Designing a minibinder against SRP19

A proline sits in a loop at this binding site, flanked by a tyrosine and an arginine, with tryptophans and more basic residues nearby. It belongs to the signal recognition particle 19 kDa protein (SRP19) from Thermoprotei, our target.

The target sequence: MAKRIIVWPEYFDSTLPRRYGRRVPKELAIPLPSAEDIVSACTSLGLTCEEVKDKKYPRTWYRSRGCIVIEVEEDNAKKSDIVKAIARELSSRKSKDLLI

The starting design, a helical minibinder of 79 residues: SWVEEFLKGLDALMDEVDDIMDEVEKGNNENREAKLRKLERLRRELRELAEEAEGDEELMSMVEVLFDYIDDVEEDINN

In silico complex, binder last:
Amino acid sequence: MAKRIIVWPEYFDSTLPRRYGRRVPKELAIPLPSAEDIVSACTSLGLTCEEVKDKKYPRTWYRSRGCIVIEVEEDNAKKSDIVKAIARELSSRKSKDLLI
Amino acid sequence: SWVEEFLKGLDALMDEVDDIMDEVEKGNNENREAKLRKLERLRRELRELAEEAEGDEELMSMVEVLFDYIDDVEEDINN
Repeated sequence: MAKRIIVWPEYFDSTLPRRYGRRVPKELAIPLPSAEDIVSACTSLGLTCEEVKDKKYPRTWYRSRGCIVIEVEEDNAKKSDIVKAIARELSSRKSKDLLI
Repeated sequence: SWVEEFLKGLDALMDEVDDIMDEVEKGNNENREAKLRKLERLRRELRELAEEAEGDEELMSMVEVLFDYIDDVEEDINN
């Protein structure tokens, strides 16, 4: 049975302290990621995901950016591993953008 | 106002979850059972707080985020 996990742009945001939702080190985060950035990273990783725009993260509710729901088919898949994979994909893209 | 007190209560519960997560991320495997019992207590307290938010979609959404966070931390403890 597939499970659904929820990830938030705050997880990957280098402008936020950890207690405001960031779940990866600042070195693996990017400034002000959008839900679109995360959906694109999910697609590159072969993950099925959908943006949900009307949800708010508690400590940053005033800057609503929605969340992303990811369907995971592996019983042993950990959310933390998926979060790190997305973070690496996002960081990889930003580094390439800066090489222009 | 009661919304301010609700948000302070939610924030306090989030702080306790954050403290456990900080230990887990440092690789601290000590007192695993105590961490799981504390998370279960935090779930009970969050359910009580959720009763006060009944009927308010935004506050209930925030409560569900914290339930999800607790589940995430528990998953990390068990793996």

The structures here are modelled, so every effect on binding is a prediction rather than a measurement. Each candidate carries replacements in the binder and is compared with the incumbent, the best design so far.

The first candidate is M62F. Met62, on the binder's third helix, rests against target Pro58 and Trp61. Would this variant bind less well than the starting design? No, it is predicted to bind better, and it becomes the incumbent. Phe62 contacts target Lys56 and Pro58, although binder Asp18 loses its salt bridge to target Arg19. A broad, rigid ring probably covers the proline better than a flexible methionine does.

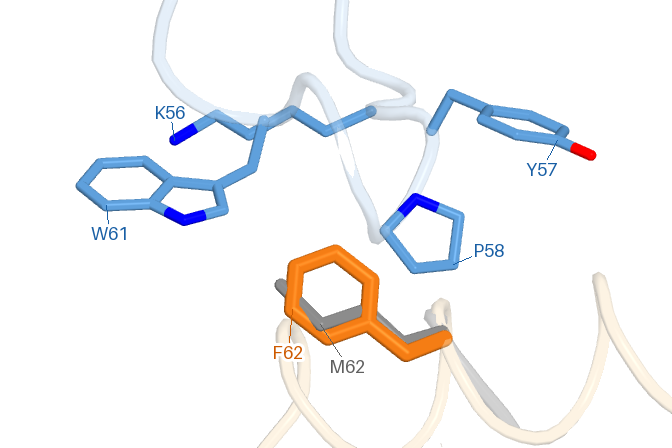
M62F beside target Lys56, Tyr57, Pro58 and Trp61, with the old side chain gray, the new one orange and target residues blue. These views use one predicted model apiece and draw its polar contacts as dashes; only those that persist from model to model count as bonds in the text.

V65T changes a third-helix valine that nestles against target Trp8, Tyr57 and Pro58. Where does it belong: stronger binder, weaker binder or no change? Weaker, by prediction. Thr65 keeps the same partners, while binder Asp22 loses its salt bridge to target Arg19. A hydroxyl may be less welcome than a methyl among these rings, though the local contacts do not explain the drop.

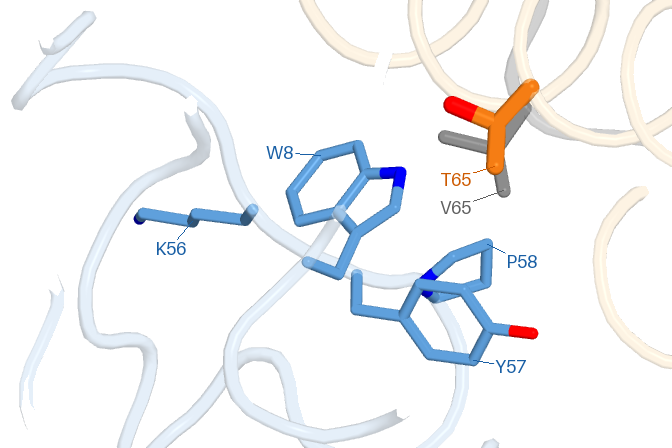
V65T with target Trp8, Lys56, Tyr57 and Pro58.

F62E replaces the ring lying against target Lys56 and Pro58. If you were choosing variants to order, would you expect better or worse binding? The prediction is far worse, and the binder cannot be placed reliably. Although the target is rich in positive charge, this spot probably needs nonpolar cover that a carboxylate cannot give.

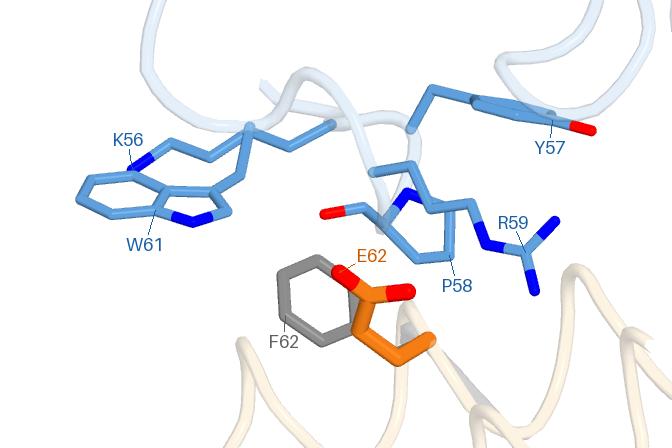
F62E laid onto the earlier design's pose, with target Lys56, Tyr57, Pro58, Arg59 and Trp61.

F62I comes with E64L, which alters a glutamate that only grazes target Lys55. Is there any binding benefit? None: the pair is predicted to be a large liability, with no dependable binding arrangement. Isoleucine may be a poor substitute for the flat ring, but the two replacements cannot be judged separately.

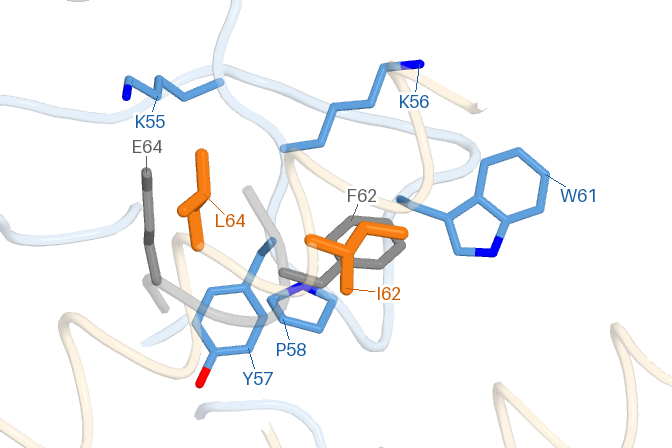
F62I and E64L with target Lys55, Lys56, Tyr57, Pro58 and Trp61.

D18N and D19L lie on the first helix. Binder Asp18 touches target Arg19 and pairs with Arg59, while binder Asp19 pairs with Arg19. Looking over a panel of designs, would you expect this one to stick better? No, predicted binding is much worse, and the model settles on no trustworthy complex. Removing neighboring negative charges beside the arginines is a plausible cause.

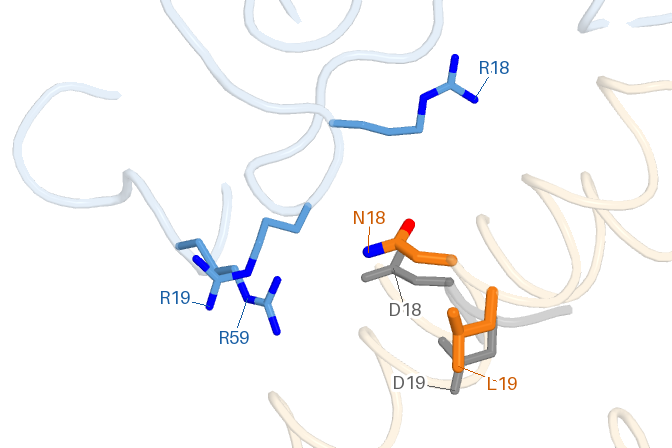
D18N and D19L with target Arg18, Arg19 and Arg59.

Further along that helix, D22K and E25P replace acids that form salt bridges with target Arg19 and Arg18, respectively. Does this give better affinity than the incumbent has? No, predicted affinity is poorer. Neither new residue holds a contact. Binder Asp18 and Asp19 also let go of target Arg19, which picks up binder Asp11. Lysine may repel the arginines, and proline may disturb the helix.

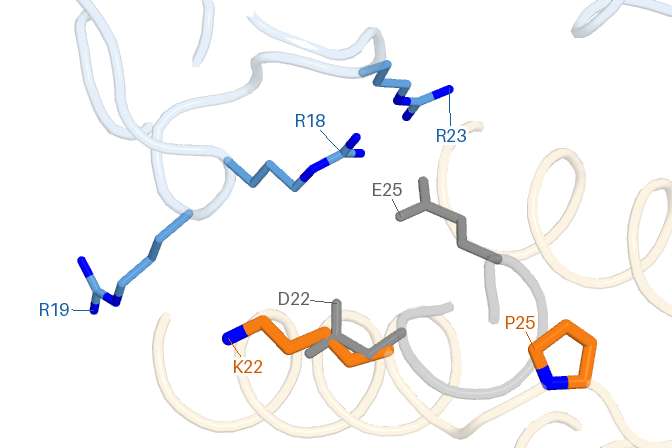
D22K and E25P with target Arg18, Arg19 and Arg23.

Next come D11Y and D18T. Binder Asp11 meets target Arg59 through a salt bridge and a backbone hydrogen bond, and binder Asp18 engages target Arg19 and Arg59. Would this candidate bind less well? No, it is predicted to bind far better, and both replacements enter the incumbent.

Binder Tyr11 lies against target Pro58 and Arg59 and hydrogen-bonds to the Arg59 backbone, while binder Thr18 touches target Arg18. Binder Asp15 and Met21 gain packing with target Arg19 and Arg23, respectively, as binder Met14 leaves Arg59 and Asp22 leaves Arg19. Aromatic cover for the proline loop is an attractive explanation, but the credit belongs to the pair.

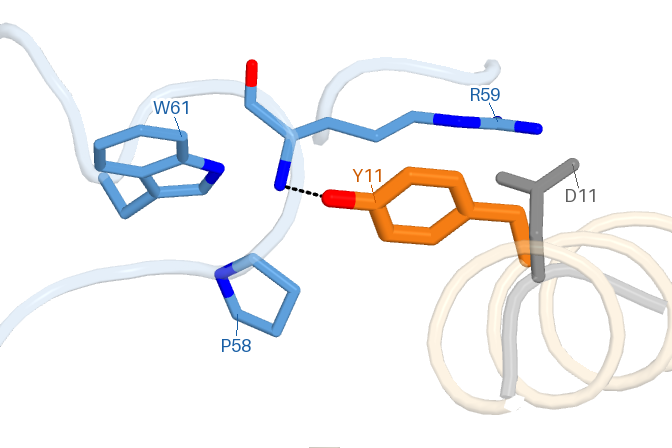
D11Y with target Pro58, Arg59 and Trp61.

V65T returns alongside N79Q. The valine still meets target Trp8, Tyr57 and Pro58, and the binder's terminal asparagine touches target Lys78. Stronger, weaker or unchanged? Predicted binding is essentially unchanged, so the incumbent stays. Both new residues retain those partners, though binder Asp15 loses its packing against target Arg19. Their resemblance to the old side chains may explain the tolerance.

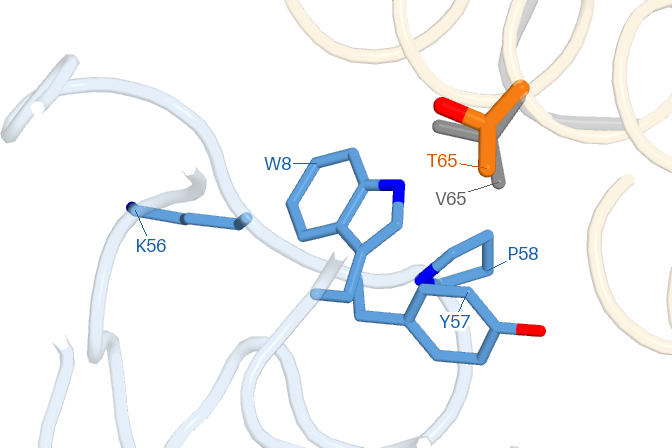
V65T with target Trp8, Lys56, Tyr57 and Pro58.

F62L changes a ring that now spans target Lys56, Pro58 and Trp61. Before ordering it, would you bet on better or worse binding? Predicted binding falls sharply. Leu62 reaches Pro58 and Trp61 but misses Lys56, and binder Met21 loses target Arg23. Since methionine also fared worse here, the ring's size and shape seem to matter beyond mere hydrophobicity.

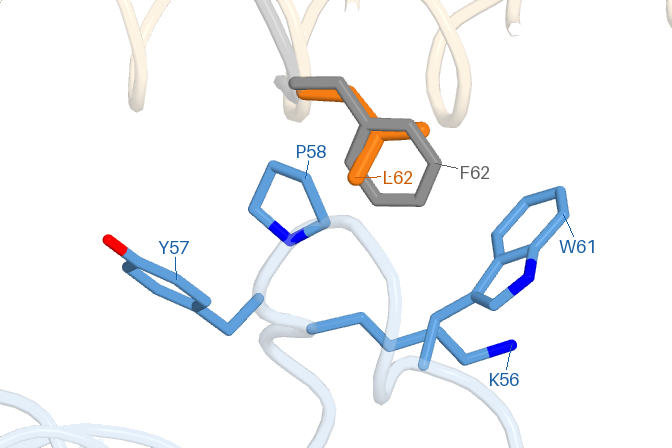
F62L with target Lys56, Tyr57, Pro58 and Trp61.

E33A alters a second-helix residue with no lasting target contact, and its companion E58L replaces a third-helix glutamate paired with target Lys56. Any benefit? The prediction shows neither benefit nor harm, and neither is kept. Ala33 stays clear of the target, while Leu58 leans on Lys56. Contact with the lysine's carbon chain may compensate for the missing salt bridge.

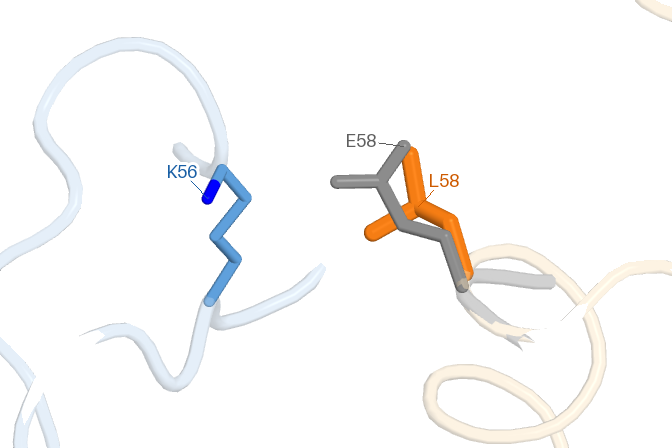
E58L with target Lys56.

G9D replaces a first-helix glycine that makes no regular contact with the target. Would it help the binder stick? No, predicted binding stays roughly where it was, and the glycine remains. Asp9 finds no partner either, so its charge is probably too remote to help.

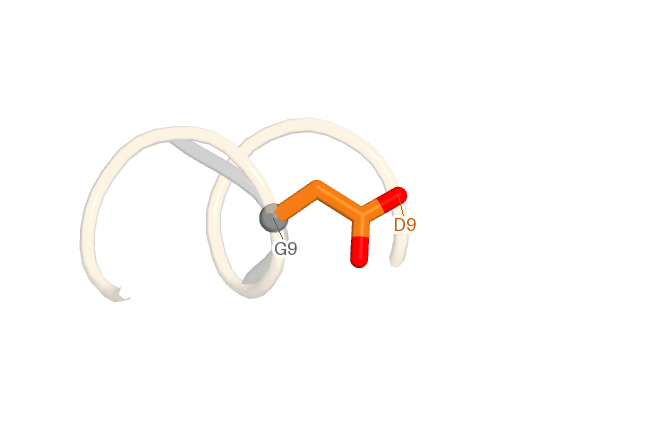
G9D, with no target residue close enough to be drawn.

In the candidate with L10A and E25V, the outgoing leucine touches target Pro58 and the outgoing glutamate pairs with target Arg18. Is affinity improved? No, it is computed to be far poorer. Neither replacement maintains a contact. Binder Met14 also loses target Pro58, Met21 loses Arg23, and Phe62 loses Lys56. The interface seems to loosen broadly, and either replacement could be responsible.

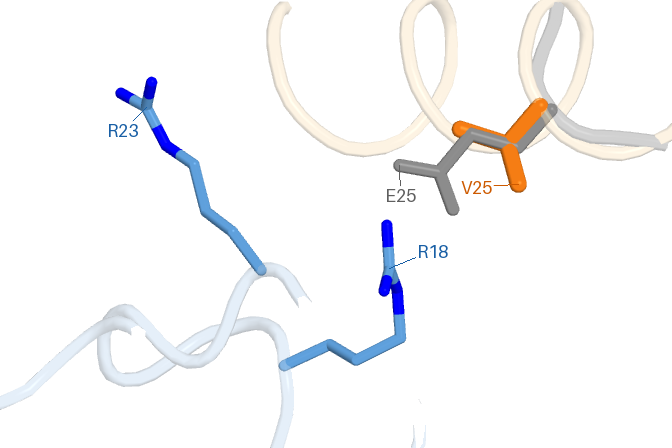
E25V with target Arg18 and Arg23.

Now V65T is tried alone on the current incumbent, again against target Trp8, Tyr57 and Pro58. Would it bind less well? No, about as well by prediction, and valine stays. Thr65 preserves those contacts. Its earlier penalty apparently depended on the surrounding design, so threonine can fit here but has shown no advantage.

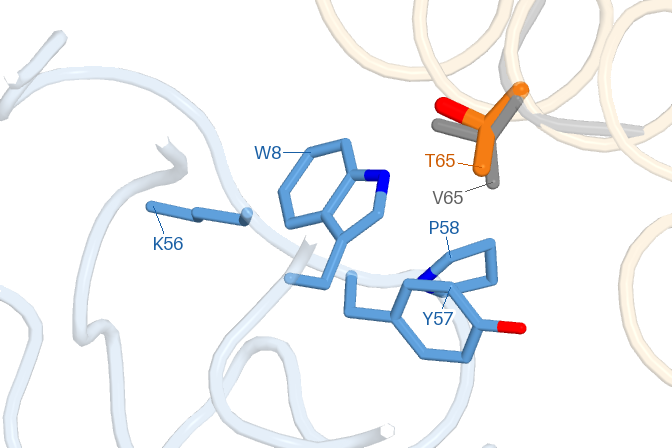
V65T with target Trp8, Lys56, Tyr57 and Pro58.

D71N alters a third-helix aspartate with no persistent target partner. Which bin fits: stronger, weaker or no change? No change is predicted, and it is not adopted. Asn71 also stays unengaged. Binder Asp15 loses its salt bridge to target Arg19, a distant shift with no obvious explanation.

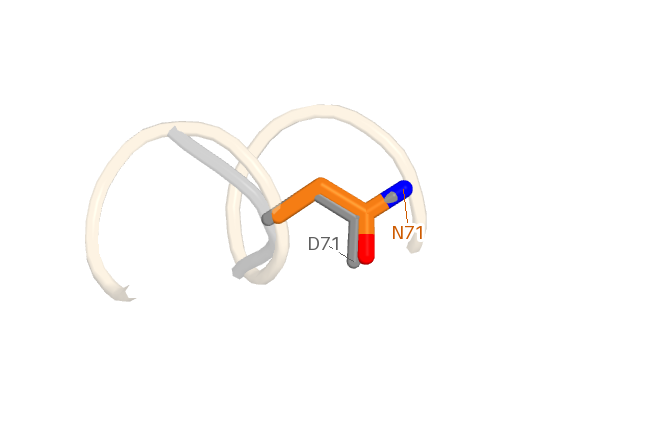
D71N, with no target residue near enough to be shown.

L10F and V65A change the leucine beside target Pro58 and the valine beside target Trp8, Tyr57 and Pro58. If you ordered this pair, would you expect better or worse binding? Much worse is the prediction. Both positions keep their partners, and binder Met21 loses target Arg23. Binder Ser61 gains a hydrogen bond to the target's Lys56 backbone, Phe62 reaches Tyr57, and Glu64 pairs with Lys55. These gains do not explain the decline; a bulkier residue in one place and a smaller one in another may spoil the fit.

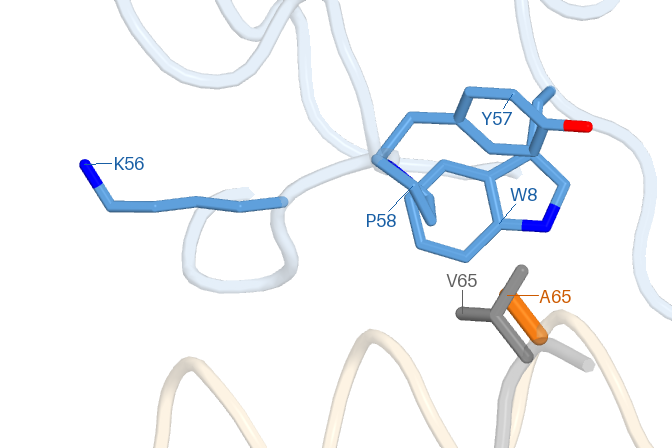
V65A with target Trp8, Lys56, Tyr57 and Pro58.

L10I alters that same leucine by target Pro58, together with D15S. Binder Asp15 rests against target Arg19 and forms salt bridges with both Arg19 and Arg59. Does binding benefit? No, the predicted cost is large. Ile10 still meets Pro58, but Ser15 only brushes Arg19, and binder Met21 loses target Arg23. The missing charge is a likely cause, though isoleucine may contribute.

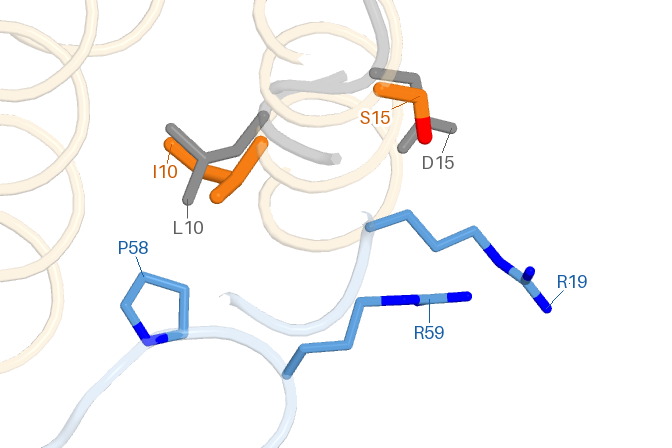
D15S and L10I with target Arg19, Pro58 and Arg59.

D15E lengthens the acid that bridges target Arg19 and Arg59. Would you expect it to stick better? No, modelled binding is far worse. Glu15 touches Arg19 but forms neither salt bridge. Since the charge is retained, the extra methylene probably puts the carboxylate in the wrong place.

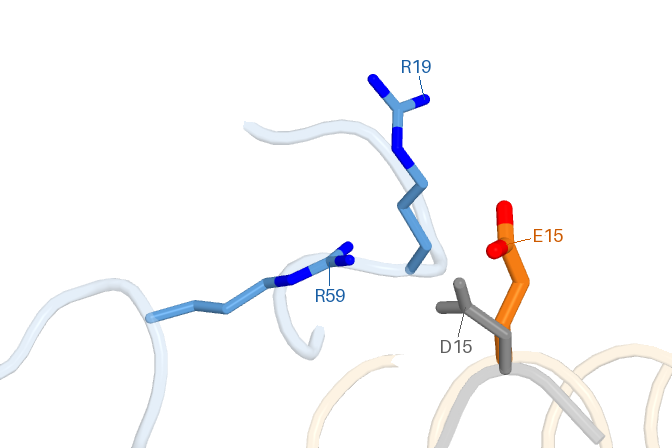
D15E with target Arg19 and Arg59.

D15Y puts an aromatic side chain in place of the same bridging aspartate. Does it give better affinity? No, predicted affinity is much poorer. Tyr15 lies along target Arg19 and hydrogen-bonds to Arg59, while binder Met21 loses target Arg23. Those contacts apparently cannot replace a well-positioned negative charge.

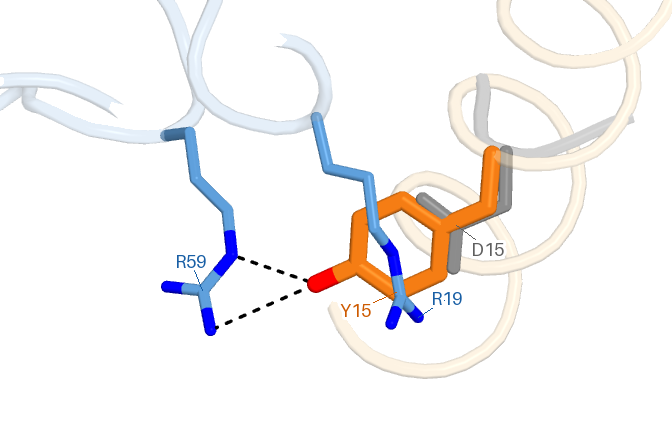
D15Y with target Arg19 and Arg59.

The best design overall carries M62F, D11Y and D18T. It has a confidently modelled interface and is predicted to bind far better than the starting design.

Its sequence: SWVEEFLKGLYALMDEVTDIMDEVEKGNNENREAKLRKLERLRRELRELAEEAEGDEELMSFVEVLFDYIDDVEEDINN

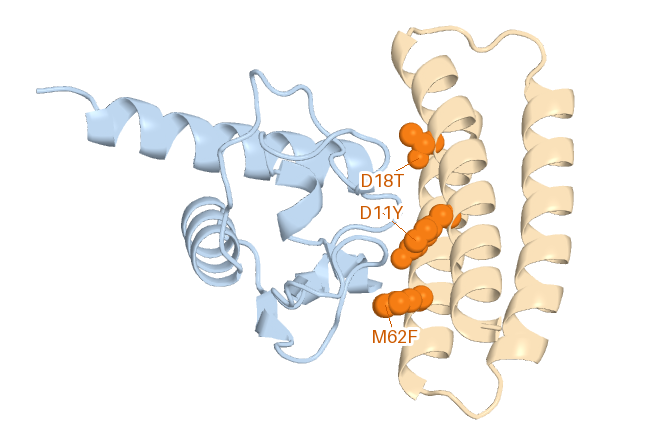
The whole final complex, with the target pale blue, the binder pale orange and side chains that differ from the start as orange spheres.

The predictions favor a close-fitting nonpolar patch around target Pro58, made from binder Leu10, Tyr11, Met14, Phe62 and Val65. Position 62 does best with phenylalanine's ring, and position 65 suits valine, with threonine tolerated in the final background. Binder Tyr11 and Thr18 are favored as a pair. Leu10 is worth keeping, although its replacements were never tested alone.

Around that patch, the predictions favor acids placed precisely against the target's basic residues, most clearly the short Asp15 between target Arg19 and Arg59. Binder Asp19 also pairs with target Arg19, and Asp22 and Glu25 with Arg18. Binder Asp68, Asp72, Glu75 and Asp76 meet target Lys3, Arg23, Lys78 and Lys79 in the model, but were not varied. Avoid charge or smaller aliphatic residues at position 62, longer or neutral residues at 15, and stripping acids from positions 19, 22 and 25. Changing charge away from the interface offers no predicted gain.